# Mutating a minibinder against ALG13

The target was UDP-N-acetylglucosamine transferase subunit ALG13 from Mortierellaceae.

Target sequence: MPGTVLVTVGSTQFDKLVAAASSPSLQHILASYGYSHLTIQHGKSPVSSTTTSTTNSTSHESGLQVNTYTYKSSLREDMEQADLIISHAGSGSILEALRLNKKLIVVVNEDLMDNHQQELGDVLHEQHYLVCCTVSTLEKSLQAKEYESLEPFPQPDTTRFSNFLDARMGF

Starting binder: NFFFGKRFDPDDSFDEMYDFMISLLRFLLGPDADKDDIFDALNEILGTESTDDSEFLLLVFRYAAYYKAYQEEVFQ

Here is the predicted structure of the unmutated complex.
């Protein structure tokens, strides 16, 4: 299925993930699966090979067209266009990708001290809503292809939430 | 209206989301709400009947999805 992969770190610095996304090894894997486009949204991380235009990425023998940018005011459009999302473990990014029912790999930054990050990632992975990995296991996760058969994330019923609020706010 | 203007930043940690969502729930239930009260509220919002502590974080995350969807309907 040809399409687009989005790699995103939001406005954070996640050098190891950006380096992995820029690597020939990972890009060859993505191209071998039929992806044609890779977008790397790299936030505060350096991307020396991406200071060149993505139309000049022919040095990547994979045939993958690579586009890079630091950040945008919203990731929504890029997420809607992506066929696979590889995201840092930002709660807003994860929430938005799941509400769009995207194929989602979440890469945990082992250098961060987030009390619930690993636990939530593990639970969401166990429920088959996403695949959770680290940079060192990302290529293995791509090869395992568990993200191809995810369960639909339960979509919100805003009537239930409205009813809850009305009962407690005196509406 | 302090609570209903919050939009989740793509970079927000799970701890930040968790703390906000629990604070909102305690605001709605009252400052003396205990964990059982919070579980009951989550189940009411989500239409679930969980009492399993291992599911609590998942329930909070789903509740955040409900909040975001509600916010988009009301403030759009």
């Amino acid at each position: 299925m040809p399409g687009t992969v989005l790699v995103t770190v939001g406005s954070t610095q996640f050098d190891k993930l950006v380096a992995a996304a820029s690597s020939p090894s990972l890009q060859h894997i993505l191209a071998s699966y039929g992806y044609s486009h890779l977008t790397i949204q790299h936030g505060k991380s350096p991307v020396s090979s991406t200071t060149t235009s993505t139309t000049n990425s022919t040095s990547h023998e994979s045939g993958l067209q690579v586009n890079t940018y630091t950040y945008k005011s919203s990731l929504r459009e890029d997420m809607e266009q992506a066929d696979l999302i590889i995201s840092h473990a930002g709660s807003g990014s994860i929430l938005e990708a799941l509400r769009l029912n995207k194929k989602l790999i979440v890469v945990v930054n082992e250098d961060l001290m987030d009390n619930h990050q690993q636990e939530l990632g593990d639970v969401l992975h166990e429920q088959h809503y996403l695949v959770c990995c680290t940079v060192s296991t990302l290529e293995k996760s791509l090869q395992a292809k568990e993200y191809e058969s995810l369960e639909p994330f339960p979509q919100p019923d805003t009537t239930r939430f409205s009813n809850f609020l009305d009962a407690r706010m005196g509406f | 209206n302090f609570f209903f203007g919050k939009r989740f930043d793509p970079d927000d940690s799970f701890d930040e989301m968790y703390d906000f969502m629990i604070s909102l729930l305690r605001f709605l239930l009252g400052p003396d709400a205990d964990k059982d009260d919070i579980f009951d509220a989550l189940n009411e919002i989500l239409g679930t009947e969980s009492t399993d502590d291992s599911e609590f974080l998942l329930l909070v995350f789903r509740y955040a999805a409900y909040y975001k969807a509600y916010q988009e309907e009301v403030f759009q």

All structures and binding changes reported here were computational predictions, not experimental observations.

## Round 1: Y66A + K68T

Y66A + K68T was predicted to strengthen the interaction. In binder helix 3, Y66 had rested against target P156 and D157, while K68 lay against target L95 and the like-charged R99. The smaller replacements only grazed the target, and binder E72 gained a salt bridge to target R76. Relief of charge repulsion may have helped, though neither mutation was tested alone. This variant became the template.

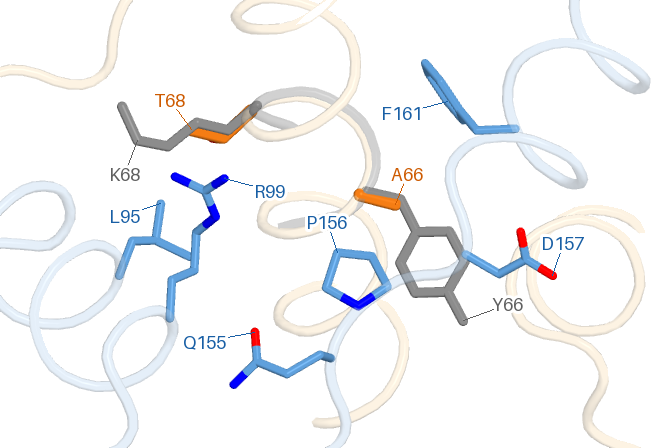
Y66A + K68T near target L95, R99, P156 and D157, with old side chains gray, new ones orange and target residues blue. Only one of the repeated predictions is pictured each time, with dashes for its possible hydrogen bonds; only those that persist from model to model count as bonds in the text.

## Round 2: D15S + Y63F

The predicted effect of D15S + Y63F was that binding got neither stronger nor weaker. In helix 1, S15 hydrogen-bonded to target H116, which D15 had leaned on. F63 met target F161 as the tyrosine had, suggesting that the hydroxyl was dispensable. The template was kept.

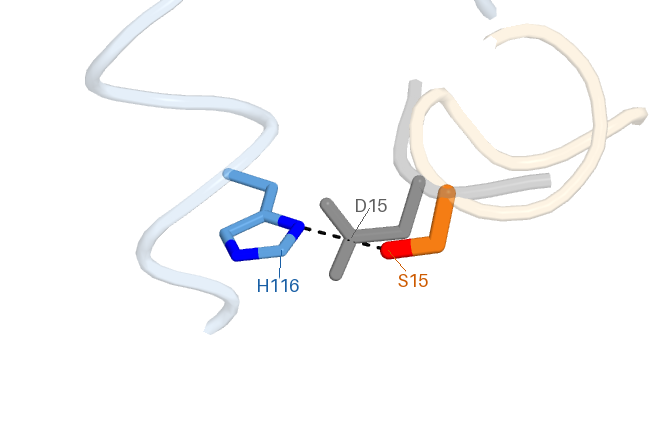
D15S beside target H116.

## Round 3: D12T + A69K

The binder was altered by D12T + A69K, and its predicted grip stayed about the same. Loop residue 12 bonded to target S91 through its backbone, which threonine could do equally well. K69 lay against target R99, P156 and T158, which alanine had only brushed, but brought a positive charge near the arginine. Neither mutation was retained.

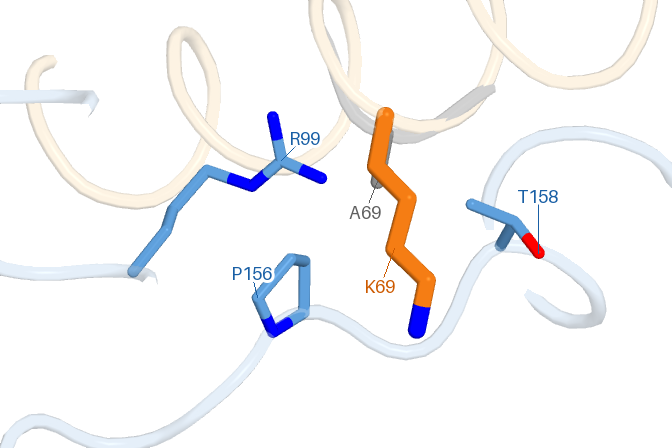
A69K with target R99, P156 and T158.

## Round 4: A66I + Y70L

In the A66I + Y70L variant, the modelled hold on the target was essentially unchanged. I66 made fuller contact than alanine with target P156, T158 and F161. L70 kept target F161 and S162 but traded L165 for T158, and binder E72 lost its bridge to target R76. Gains and losses may have cancelled, and the template stood.

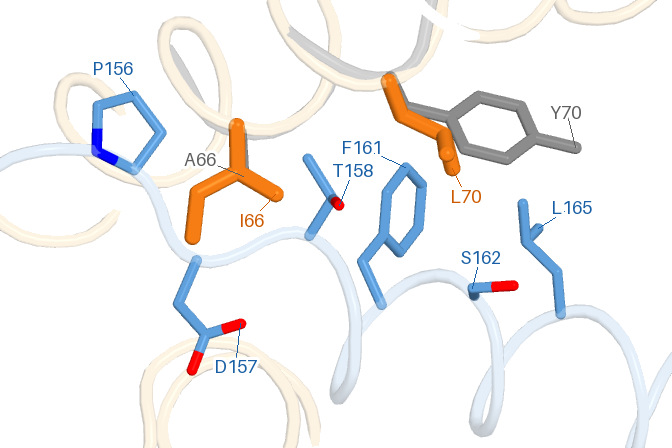
A66I + Y70L with target P156, T158, F161, S162 and L165.

## Round 5: E44Y + A66Y

E44Y + A66Y weakened the predicted interaction. In helix 2, Y44 still touched target F164 but could not replace the glutamate's salt bridge to target R168. Y66 returned to its original contacts with target P156 and D157. Either the lost charge pair or the restored bulk could have been responsible, and both mutations were dropped.

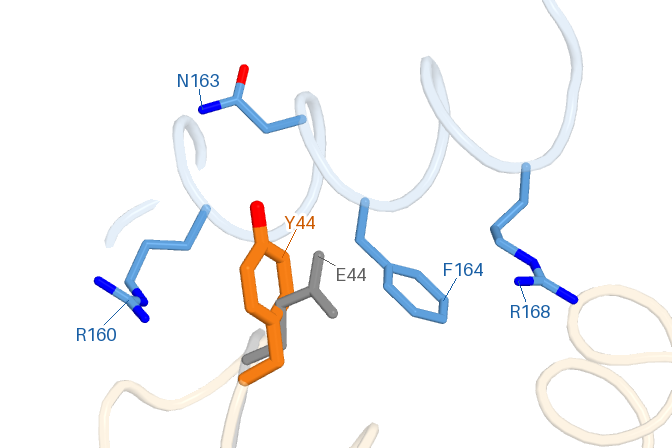
E44Y with target R160, F164 and R168.

## Round 6: L28W + L46W

The effect of L28W + L46W was that predicted binding got much weaker. W28, in helix 1, touched the same target residues as leucine: F164, L165, R168 and M169. W46 pressed on target R160, previously only grazed. Meanwhile binder E44 lost target R160 and F164, and binder I45 lost target F161, suggesting that the bulky rings displaced helix 2. The variant was discarded.

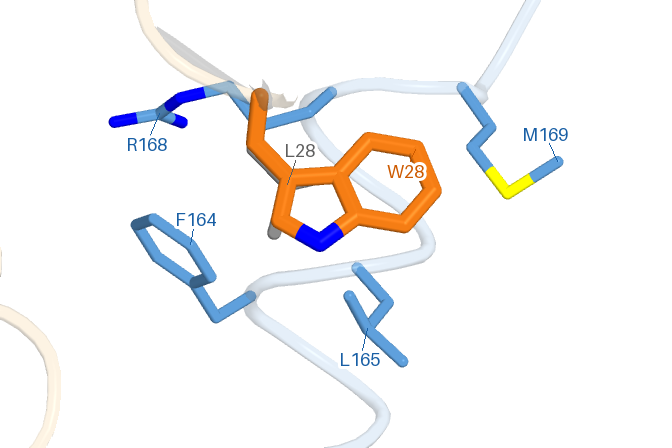
L28W among target F164, L165, R168 and M169.

## Round 7: D11M + S13G

D11M + S13G left the binder's computed grip about where it was. M11 gave up the aspartate's hydrogen bonds to target S11 and instead lay against target G10, S11 and L75. G13 gained a backbone hydrogen bond to target S91. The binder loop seemed able to exchange one set of contacts for another. The template remained.

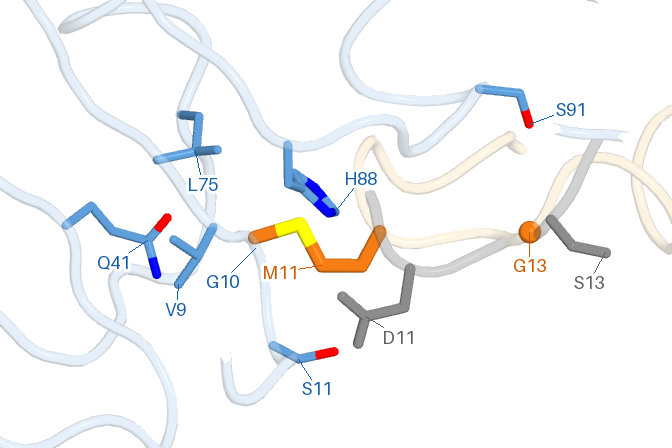
D11M + S13G near target G10, S11, L75 and S91.

## Round 8: M17Q + T68Y

With M17Q + T68Y, the predicted hold was much the same. Q17, in helix 1, sat against target S91 as methionine had. Y68 reached target L95, which threonine had only skimmed, while binder F61 lost target I94. An uncharged ring thus appeared tolerable at 68, but the pair was not adopted.

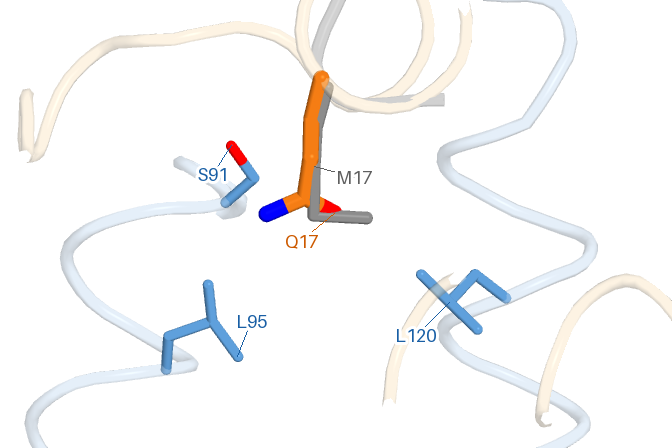
M17Q with target S91, L95 and L120.

## Round 9: L29F + A64D

L29F + A64D was predicted to weaken the interaction. F29 made firmer contact with target F164 than leucine had. In helix 3, however, A64 had nestled against target L95, and D64 scarcely reached it. A carboxylate beside this hydrophobic side chain was a plausible cost, though it was not isolated. The template was unchanged.

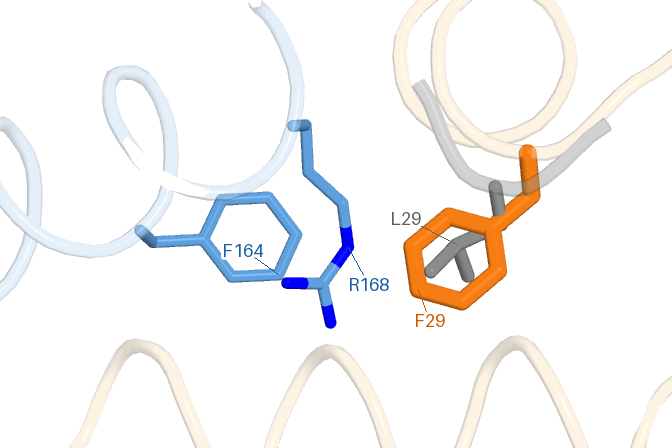
L29F beside target F164 and R168.

## Round 10: A41M + I45M

The predicted effect of A41M + I45M was that binding got weaker. Both helix 2 positions kept their target partners, F164 for residue 41 and F161 and F164 for residue 45. Yet binder L25 and L28 lost contact with target F164, so the longer methionines may have crowded their neighbours off the ring. Both were set aside.

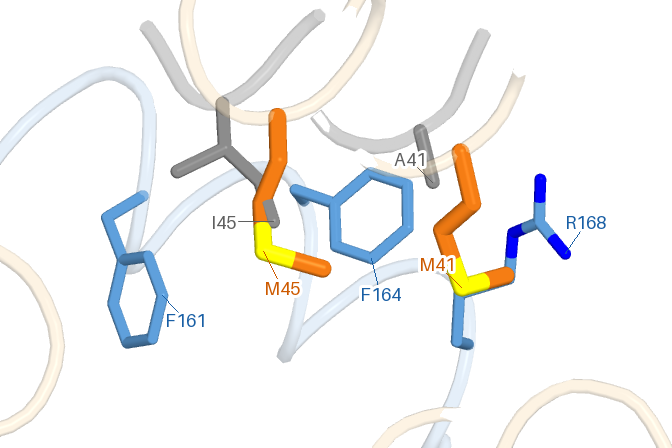
A41M + I45M with target F161, F164 and R168.

## Round 11: D15P + L57I

The binder was altered by D15P + L57I, which tightened its predicted grip. P15 kept the aspartate's contact with target H116; proline often suits the first turn of a helix and may have steadied helix 1. In helix 3, I57 retained target E119 and added hydrophobic contact with target V123. Binder P10 also gained contact with target L75 and a backbone hydrogen bond to target S93. The credit could not be divided, and both mutations entered the template.

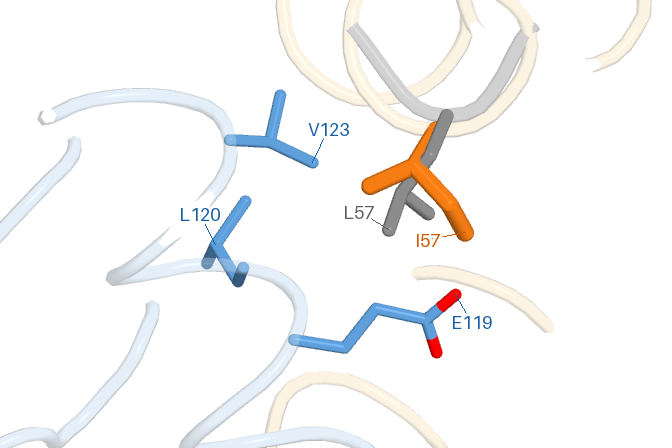
L57I with target E119, L120 and V123.

## Round 12: M21A + S54K

In the M21A + S54K variant, the modelled hold was weaker. Neither position touched the target steadily before or after, so direct contacts did not explain the result. Binder F8 lost target L95, and removing the methionine may have disturbed the binder's own packing. The template was kept.

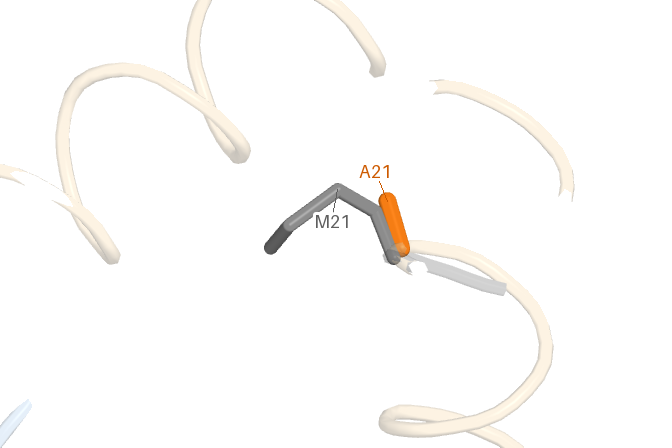
M21A, with no target residue close enough to draw.

## Round 13: F4L + E73K

F4L + E73K left the predicted interaction largely alone. Loop position 4 had no lasting target contact with either side chain. K73 lost the glutamate's hydrogen bond to target T158 and hardly touched it, suggesting that this bond mattered little. Neither mutation was carried forward.

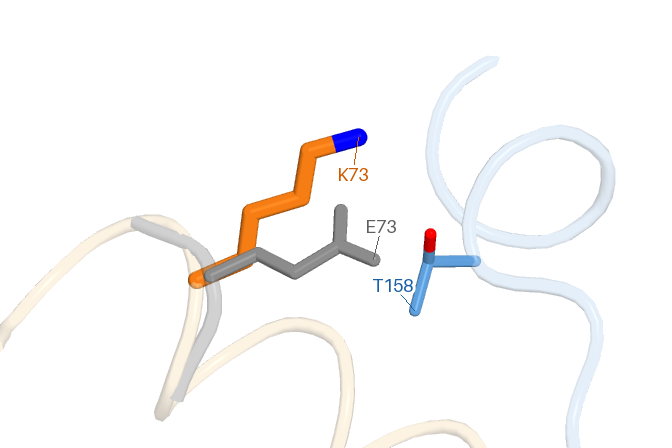
E73K beside target T158.

## Round 14: P10Q + F14L

The computed effect of P10Q + F14L was that binding got weaker. Q10 stayed against target L75, but its backbone bonded to target H88 instead of S93. L14 kept target L120 and added S91 and I94, while binder S13 lost its bond to target S91 and binder F61 lost target I94. Losing the rigid proline or the aromatic ring may have reshaped this region. The pair was dropped.

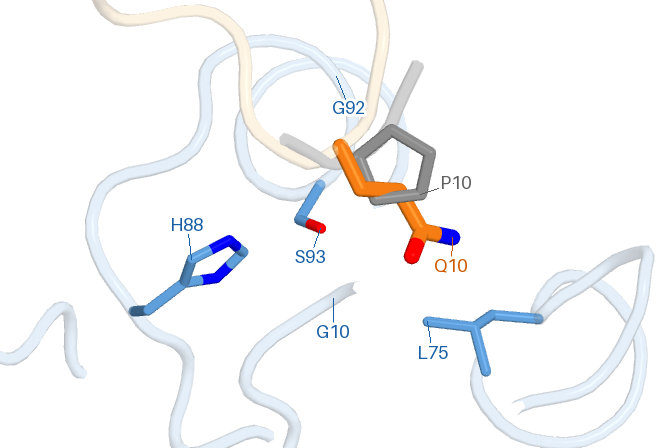
P10Q with target L75, H88 and S93.

## Round 15: L28K + E72F

L28K + E72F greatly loosened the binder's computed grip. K28 hydrogen-bonded to the backbone of target L165, but lost the leucine's contact with target F164 and put a positive charge beside target R168. F72 forfeited the salt bridges to target R76 and R99 and found no stable partner. Either change could have been costly, and neither was retained.

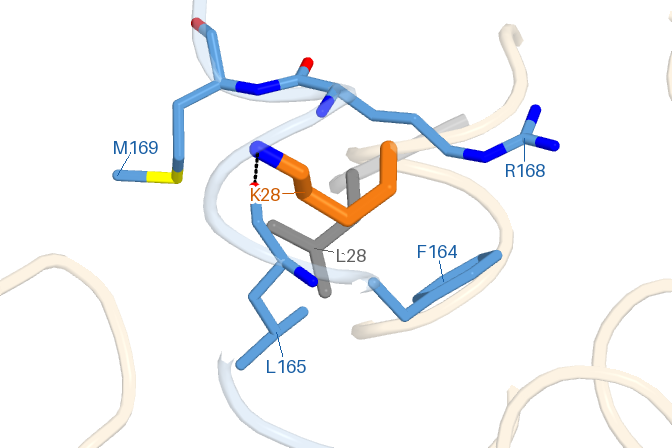
L28K among target F164, L165, R168 and M169.

## The final template

The best design came from round 11 and carried D15P + L57I + Y66A + K68T. It was predicted to bind better than the starting binder, with a confidently modelled interface.

Final binder: NFFFGKRFDPDDSFPEMYDFMISLLRFLLGPDADKDDIFDALNEILGTESTDDSEFILLVFRYAAAYTAYQEEVFQ

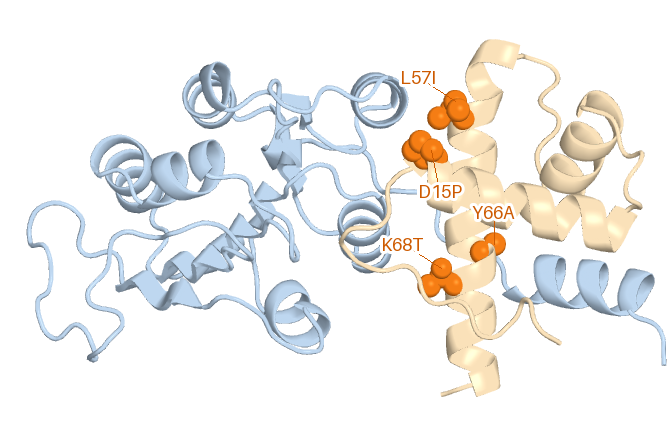
The final complex, with the target pale blue, the binder pale orange and side chains that differ from the start as orange spheres.

## What the predictions favored

Hydrophobic side chains carried much of the modelled interface. Binder F61, never mutated, sat among target I94, L95, L98, L120, L124 and F153. Binder L25, L28, A41, I45, Y63, Y67 and Y70 covered the target helix bearing F161, F164, L165 and M169. There the predictions favored keeping leucine at 28, alanine at 41 and isoleucine at 45.

Around the target's arginines, they favored glutamate at binder 44 and 72, and an uncharged residue at 68. Binder positions 10 to 13 supplied hydrogen bonds, largely through the backbone, to target S11, S91 and S93. The preferred combination also had proline at 10 and 15, phenylalanine at 14, isoleucine at 57 and alanine at 66.

Since all mutations came in pairs, the warnings remained inferences. The predictions argued against tryptophan or lysine at binder 28, extra bulk in helix 2, aspartate at 64, loss of the glutamates at 44 and 72, and trimming M21 merely because it lay outside the interface.